The target was a helix-turn-helix domain-containing protein from Bacillota.

Target sequence: MKEGVIIKKLDLKRIKDVREAKNITLQYMADSLNLAARGSYQLKEQGKRRFYANEVPILCEILNLTFDEIYTDDSYEQEEKNYL

Starting nanobody, numbered sequentially along the chain: EVQLLESGGGLVQPGGSLRLSCAASGFPFSLFNMSWVRQAPGKGPEWVSGIRFFKGTTYYARSVKGRFTISRDNSKNTLYLQMNSLRAEDTAVYYCARGNFIGSLGFSAAGVDYRGQGTLVTVSS

Backbone model:
């Protein structure tokens, strides 16, 4: 019997909440990820654009989040069924 | 506006116990990693213990592991340190600290951005 693949996604709400709690600006995040403008970072944080894989370690360092903390807690919540 | 107010220090005999508390205000406590740092007379600051905000993972300096327990109550904005089996070398001013630290291997007192006024713990017969 083949086992399913568990998919984890970035927890964008946690990224936003921690960034704001630490008073880190959108411009600082954009500069740190080498993005052209703070609006470019904002679109990523809003989920309208994706973060590249190489950007995630930079997010972890700036926000002081581990990989366990920056991805969703329960990856099966991200499956196709759209549970609560 | 960030305030960290430690309490619970005092004089205790070797082998005794104390529980330190830290009341936090002026920031969203539940979103910050917290730690305890101590400073013995004539020595530099020493990181003691830390607790991460999200899953509450705890970390301890080797000198206190197994004797001290860090905990937090986000509903009361309070950080705790239960200190058991106290030794003379535990004598220090203990500070509640807010700061950045990276996992158990990256802890240091230099990663603290705010600390309180401290509470004195004296372990002496």
């Amino acid at each position: 019997m083949k086992e399913g693949v568990i998919i984890k996604k970035l927890d964008l709400k946690r990224i936003k909440d921690v960034r704001e709690a630490k008073n880190i600006t959108l411009q600082y995040m954009a500069d740190s990820l080498n993005l052209a403008a703070r609006g470019s970072y904002q679109l990523k944080e809003q989920g309208k654009r994706r973060f590249y894989a190489n950007e995630v370690p930079i997010l972890c360092e700036i926000l002081n989040l581990t990989f366990d903390e920056i991805y969703t807690d329960d990856s099966y919540e991200q499956e196709e069924k759209n549970y609560l | 506006e960030v305030q960290l107010l430690e309490s619970g220090g005092g004089l205790v005999q070797p082998g005794g116990s104390l529980r330190l508390s830290c009341a936090a205000s002026g920031f969203p406590f539940s979103l910050f990693n917290m730690s305890w740092v101590r400073q013995a007379p004539g020595k530099g600051p020493e990181w003691v213990s830390g607790i991460r905000f999200f899953k509450g993972t705890t970390y301890y300096a080797r000198s206190v592991k197994g004797r001290f327990t860090i905990s937090r109550d986000n509903s009361k904005n309070t950080l705790y340190l239960q200190m058991n089996s106290l030794r003379a070398e535990d004598t220090a001013v203990y500070y509640c600290a807010r700061g950045n630290f990276i996992g158990s291997l990256g802890f240091s007192a230099a990663g603290v951005d705010y600390r309180g006024q401290g509470t004195l713990v004296t372990v002496s017969s």

All structures and binding outcomes here were computed rather than measured.

The first variant made two edits to the nanobody, R52K and A109L. In CDR2, R52 formed a salt bridge with target E69, hydrogen-bonded to the backbone of target N64 and rested against target T66, while A109 in CDR3 had no steady contact. Predicted affinity worsened, so the starting design remained the baseline, the best design so far. The variant had no reliable pose, but lysine may be unable to span the partners that arginine's broad tip reached.

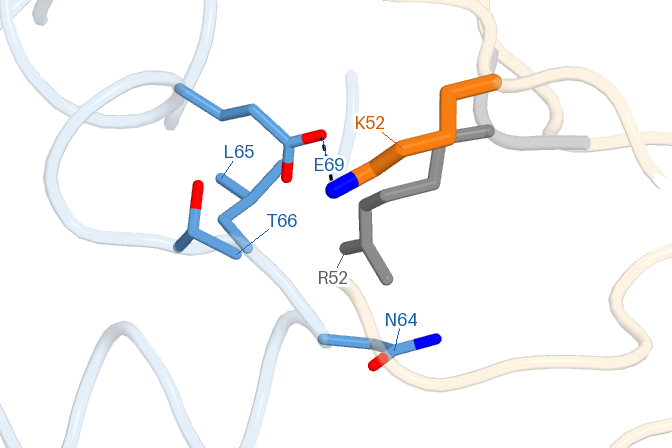
R52K near target N64, L65, T66 and E69, with the old side chain gray, the new one orange and target residues blue. Only one of the repeated predictions is pictured each time, with dashes for its possible hydrogen bonds; the text counts only contacts that most of the models share.

Next came L31K and N100V. L31 in CDR1 lay against target D17 and A21, and N100 in CDR3 hydrogen-bonded to target K22. The takeaway was that predicted binding deteriorated. The new contacts were uncertain. Valine's side chain cannot make that hydrogen bond, though putting a charge at 31 could also have hurt.

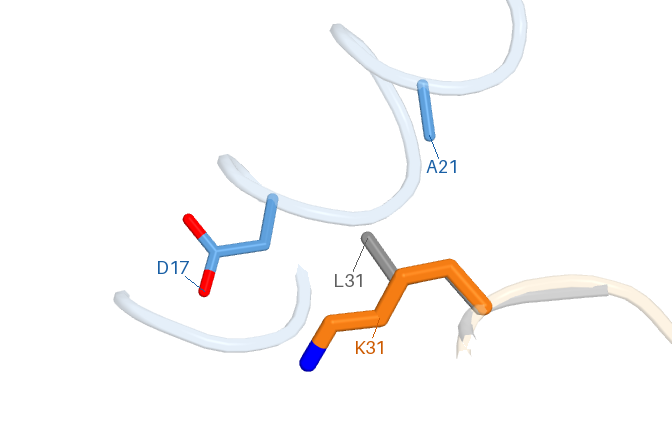
L31K laid onto the earlier design's pose, beside target D17 and A21.

L31I and R52K changed the leucine against target D17 and A21 and the arginine linking target N64 and E69. Versus the baseline, this variant was predicted to bind worse. It could not be placed with confidence. Both edits preserved chemical class, which suggests that shape mattered at one or both positions.

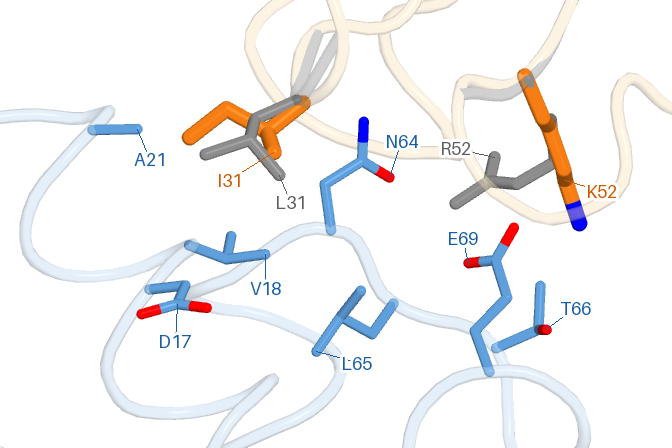
L31I and R52K laid onto the earlier design's pose, near target D17, A21, N64 and E69.

R52I came with F54Q, replacing both the salt-bridging arginine and a CDR2 ring that leaned on target R14, E69 and D73. The resulting binder was a weaker predicted hit than the baseline. No dependable pose emerged, but the lost charge and the lost aromatic surface were both plausible costs.

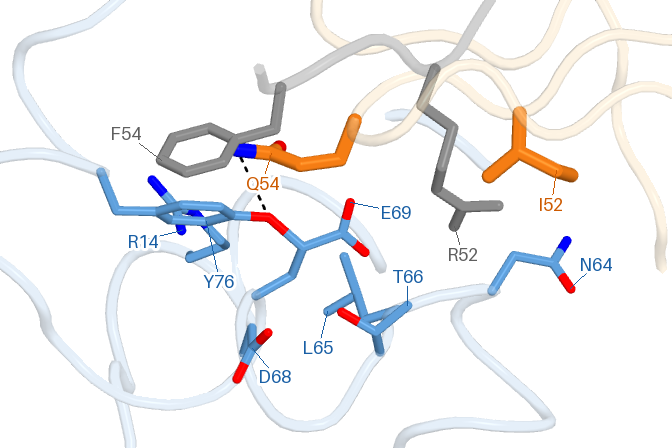
R52I and F54Q near target R14, N64, T66 and E69.

F32Y added a hydroxyl to the CDR1 ring lying against target A21 and K22, while R52K again changed the partner of target E69. Computed affinity fell. With the binding geometry unresolved, the hydroxyl's effect could not be separated from the lysine's.

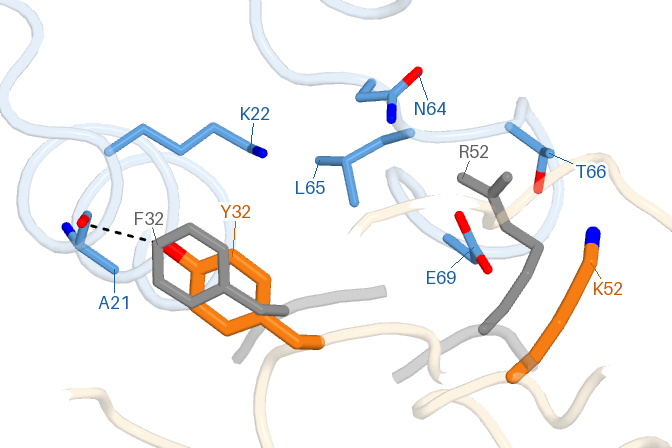
F32Y and R52K near target A21, K22, N64 and E69.

P28L replaced a CDR1 proline touching target A21, and R52S shortened the side chain reaching target N64 and E69. The upshot was poorer predicted binding. The model settled on no clear pose. Serine was probably too short to stand in for arginine, and removing proline may have loosened CDR1.

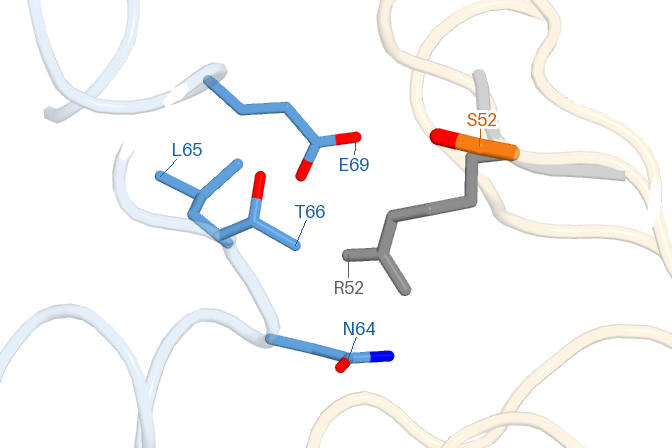
R52S laid onto the earlier design's pose, near target N64, T66 and E69.

R52K was then paired with N100H, altering the polar contacts with target N64 and E69 on one side and target K22 on the other. Compared with the baseline, the variant bound worse in the prediction. Its contacts could not be assigned. Lysine at 52 had now fallen short with several different partners, hinting that positive charge alone was not enough there.

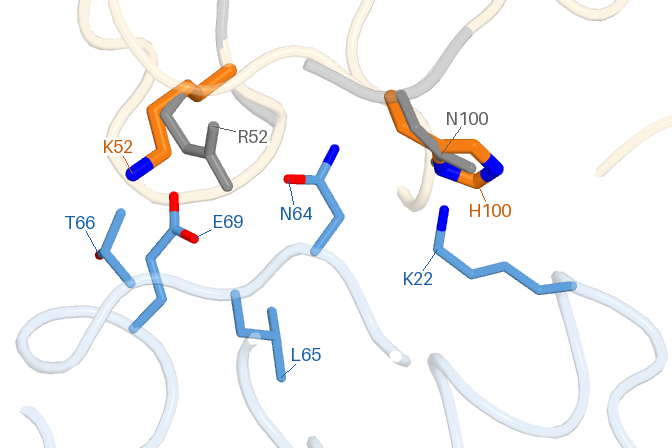
R52K and N100H laid onto the earlier design's pose, near target K22, N64 and E69.

G99F and F101G effectively moved a phenylalanine two places along CDR3. G99 had only grazed target N64, and F101 had made a backbone hydrogen bond to it. This binder was a stronger predicted hit and became the baseline. F99 packed against target N64, while G101 lightly brushed target K22, I62 and N64. Over in CDR2, K55 gained a salt bridge with target D73. The ring may have fitted better at 99, or glycine may have let the loop relax, but neither edit was tested alone.

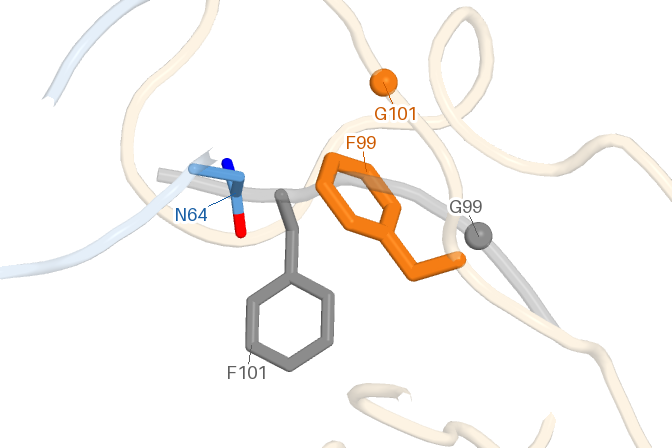
G99F and F101G beside target N64, with the old binder laid onto the new pose.

On that background, F53Y and K55E edited CDR2. F53 nestled against target R14, V18 and L65, and K55 paired with target D73. Predicted affinity dropped sharply, and no trustworthy pose remained. A hydroxyl might be poorly tolerated beside the target's nonpolar V18 and L65, and glutamate would be expected to repel its nearby acidic residues.

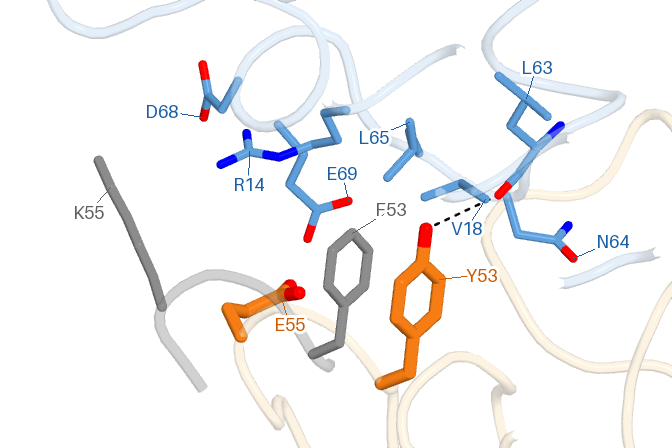
F53Y and K55E near target R14, V18, L65, D68 and E69.

Another variant combined F53Y, at the ring facing target V18 and L65, with G101I, at the glycine skimming target K22, I62 and N64. Here the takeaway was a large loss of predicted binding. The pose was uncertain, so the cause could have been the hydroxyl, a branched residue stiffening CDR3, or both.

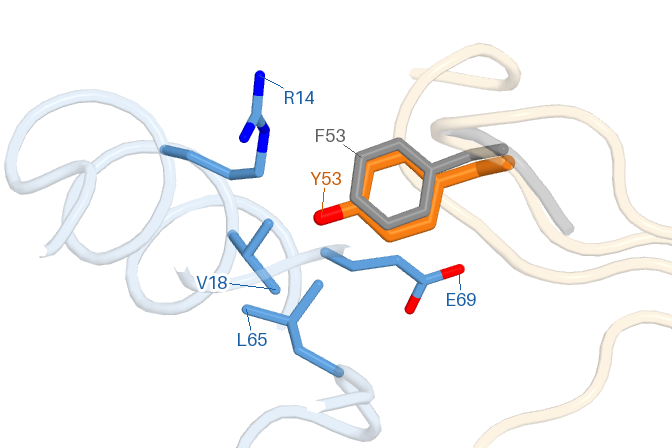
F53Y near target R14, V18, L65 and E69.

R52H and I102H put histidine in two loops. R52 still held target N64 and E69, while I102 in CDR3 sat at the edge of target I24, Y28, E61 and I62. Versus the baseline, the variant was predicted to bind far worse. There were no reliable contacts to inspect, but histidine, shorter than arginine and mostly neutral, seemed unlikely to preserve the salt bridge.

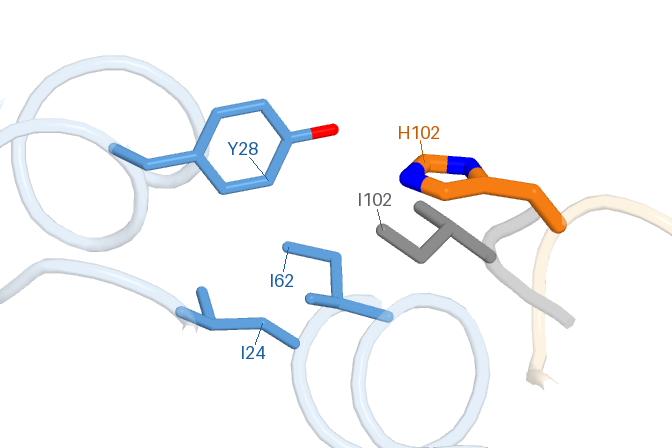
I102H laid onto the earlier design's pose, near target I24, Y28 and I62.

F54L and K55M replaced the ring against target R14, E69 and D73 and the lysine paired with target D73. The binder with these edits was a stronger predicted hit, and both were carried forward. L54 kept contact with target R14 and E69, and M55 lay against target D68. The salt bridge to target D73 disappeared, as did F53's packing against target R14. These contacts did not readily explain the gain, though a smaller residue at 54 may have helped the loop settle.

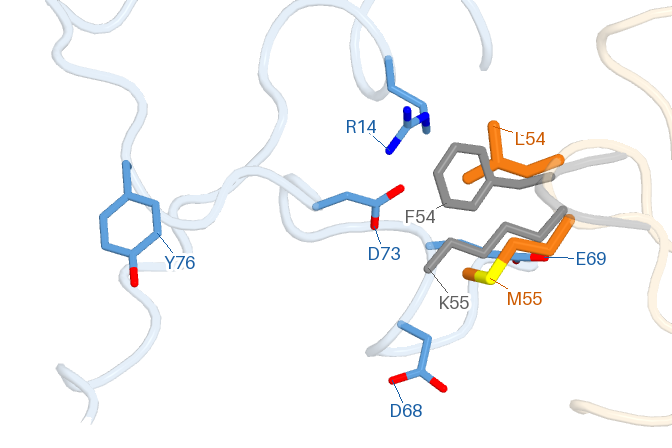
F54L and K55M near target R14, D68, E69 and D73.

L54F and G103S followed. L54 touched target R14 and E69, and G103 in CDR3 shared a backbone-to-backbone hydrogen bond with target E61. Modelled affinity worsened. Yet F54 kept the same partners, and S103 kept the hydrogen bond while also touching target N64. Binder F53 even regained target R14, and binder G101 made a backbone hydrogen bond to target N64. The added contacts left the loss unexplained, although crowding or loop strain was possible.

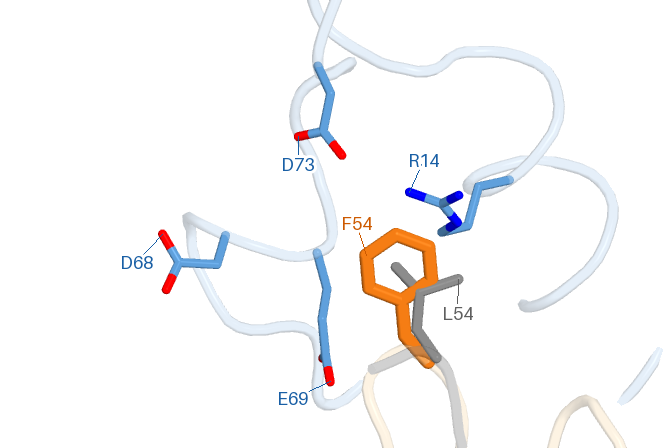
L54F near target R14, D68, E69 and D73.

F32W and F53Y enlarged two binder rings, the first against target A21 and K22 and the second against target L65. The result was a steep decline in predicted binding. The variant lacked a convincing pose. Tryptophan may have been too bulky, but the recurrence of F53Y in large losses also cast suspicion on its hydroxyl.

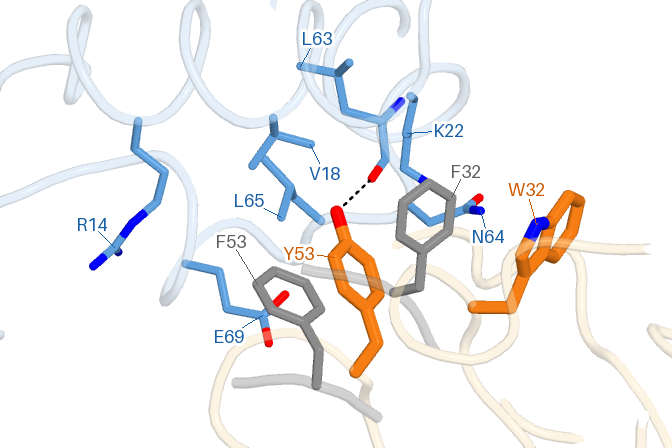
F32W and F53Y near target R14, V18, K22 and L65.

F53Y was also tried with L105S. F53 rested on target L65, whereas L105 in CDR3 made only glancing contact with target T66. Against the baseline, this pair was expected to bind much worse. Its placement was again unclear. Since L105 made so little contact, tyrosine was the likelier cause, though an effect on CDR3's shape could not be excluded.

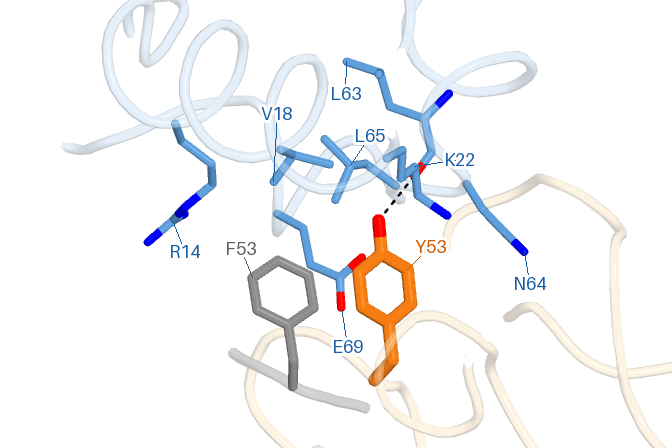
F53Y near target R14, V18, L63 and L65.

P28W and F53N changed the proline beside target A21 and the phenylalanine on target L65. This binder was a far weaker predicted hit than the baseline, with no well-defined pose. Small, polar asparagine would probably cover a leucine poorly, and tryptophan may have disturbed CDR1.

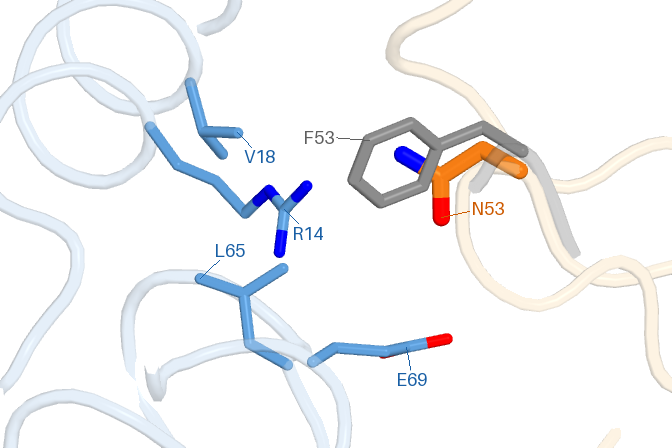
F53N near target R14, V18, L65 and E69.

M55K and I102M edited the methionine against target D68 and the isoleucine that by now packed against target E61. Predicted affinity improved, making this variant the baseline. The restored K55 formed a salt bridge with target D68, and M102 maintained the contact with target E61. Lysine plausibly suited the acidic surface, and unbranched methionine may have fitted more easily than isoleucine. Their separate contributions were unknown.

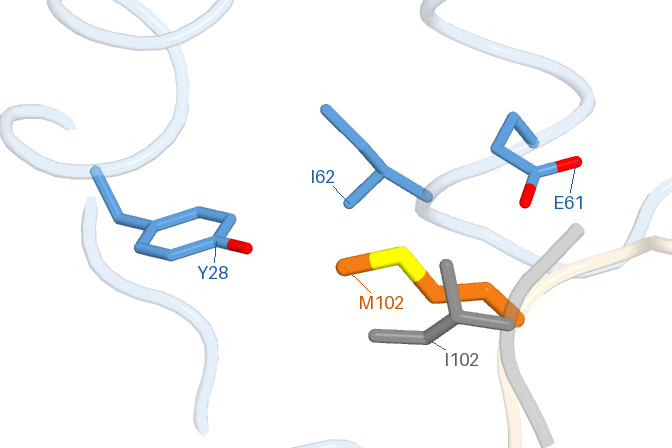
I102M near target Y28, E61 and I62.

F53H and N100V replaced the ring now resting on target V18 and L65 and the hydrogen-bond partner of target K22. The takeaway was that computed binding deteriorated greatly. H53 only brushed target L65, and V100 scarcely reached target K22. Both edits appeared to mismatch their surroundings, with a polar ring facing a nonpolar patch and a nonpolar side chain facing a lysine.

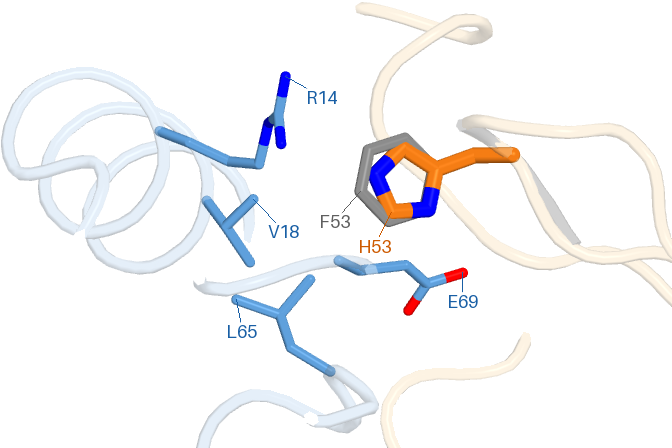
F53H near target R14, V18, L65 and E69.

R52S was combined with L105T. R52 hydrogen-bonded to target N64 and formed a salt bridge with target E69, while L105 had no consistent contact. Versus the baseline, the variant was predicted to bind far worse. No pose was secure enough to interpret, but losing arginine's polar network was the most plausible reason.

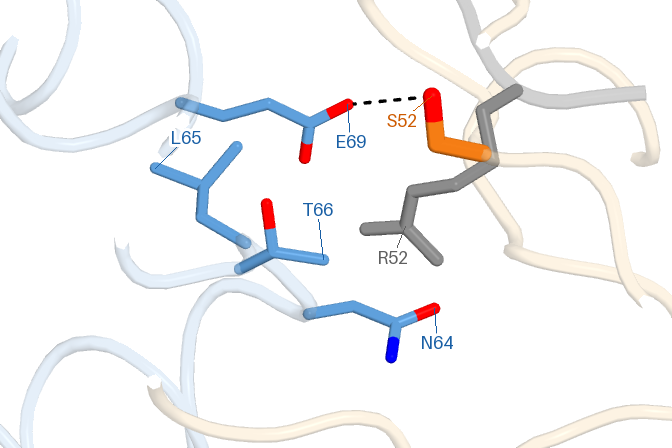
R52S near target N64, L65, T66 and E69.

The best design overall was the variant made by M55K and I102M, and it was predicted to bind far better than the start. With position 55 back at its original lysine, its net edits were F54L, G99F, F101G and I102M.

Final sequence: EVQLLESGGGLVQPGGSLRLSCAASGFPFSLFNMSWVRQAPGKGPEWVSGIRFLKGTTYYARSVKGRFTISRDNSKNTLYLQMNSLRAEDTAVYYCARFNGMGSLGFSAAGVDYRGQGTLVTVSS

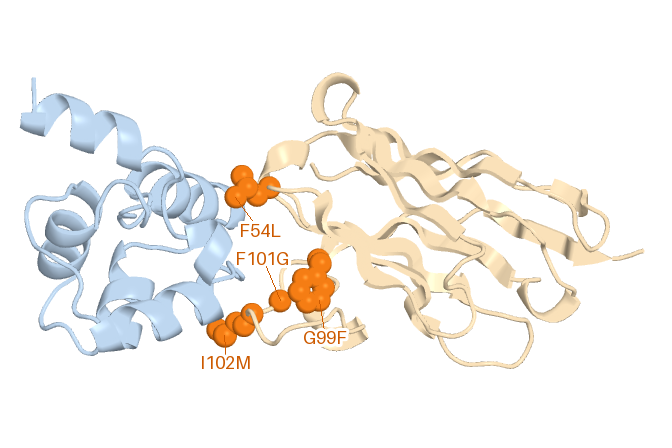
The whole final complex, with the target pale blue, the binder pale orange and the side chains that differ from the start as orange spheres.

For this target, the predictions most consistently favored arginine at binder position 52 and phenylalanine at 53. R52 linked target N64 and E69, while F53 covered the nonpolar target residues V18 and L65. Every variant replacing either lost ground, although each carried a second edit. Beside them, the favored combination had leucine at 54 against target R14 and E69, and lysine at 55 paired with target D68, with methionine also workable at 55.

In CDR3, the predictions favored phenylalanine at 99 together with glycine at 101, although F99 was not among the final design's steady contacts. N100 supplied a hydrogen bond to target K22, and flexible M102 lay against target E61. Backbone hydrogen bonds tied G101 to target N64, and G103 and S104 to target E61. In CDR1, nonpolar P28, L31 and F32 gathered around target A21.

The modelled results argued most strongly against shortening or neutralizing R52 and against adding polarity at 53, even a single hydroxyl. More tentatively, they disfavored an acid at 55, the loss of asparagine at 100, and extra bulk or charge at the CDR1 contacts.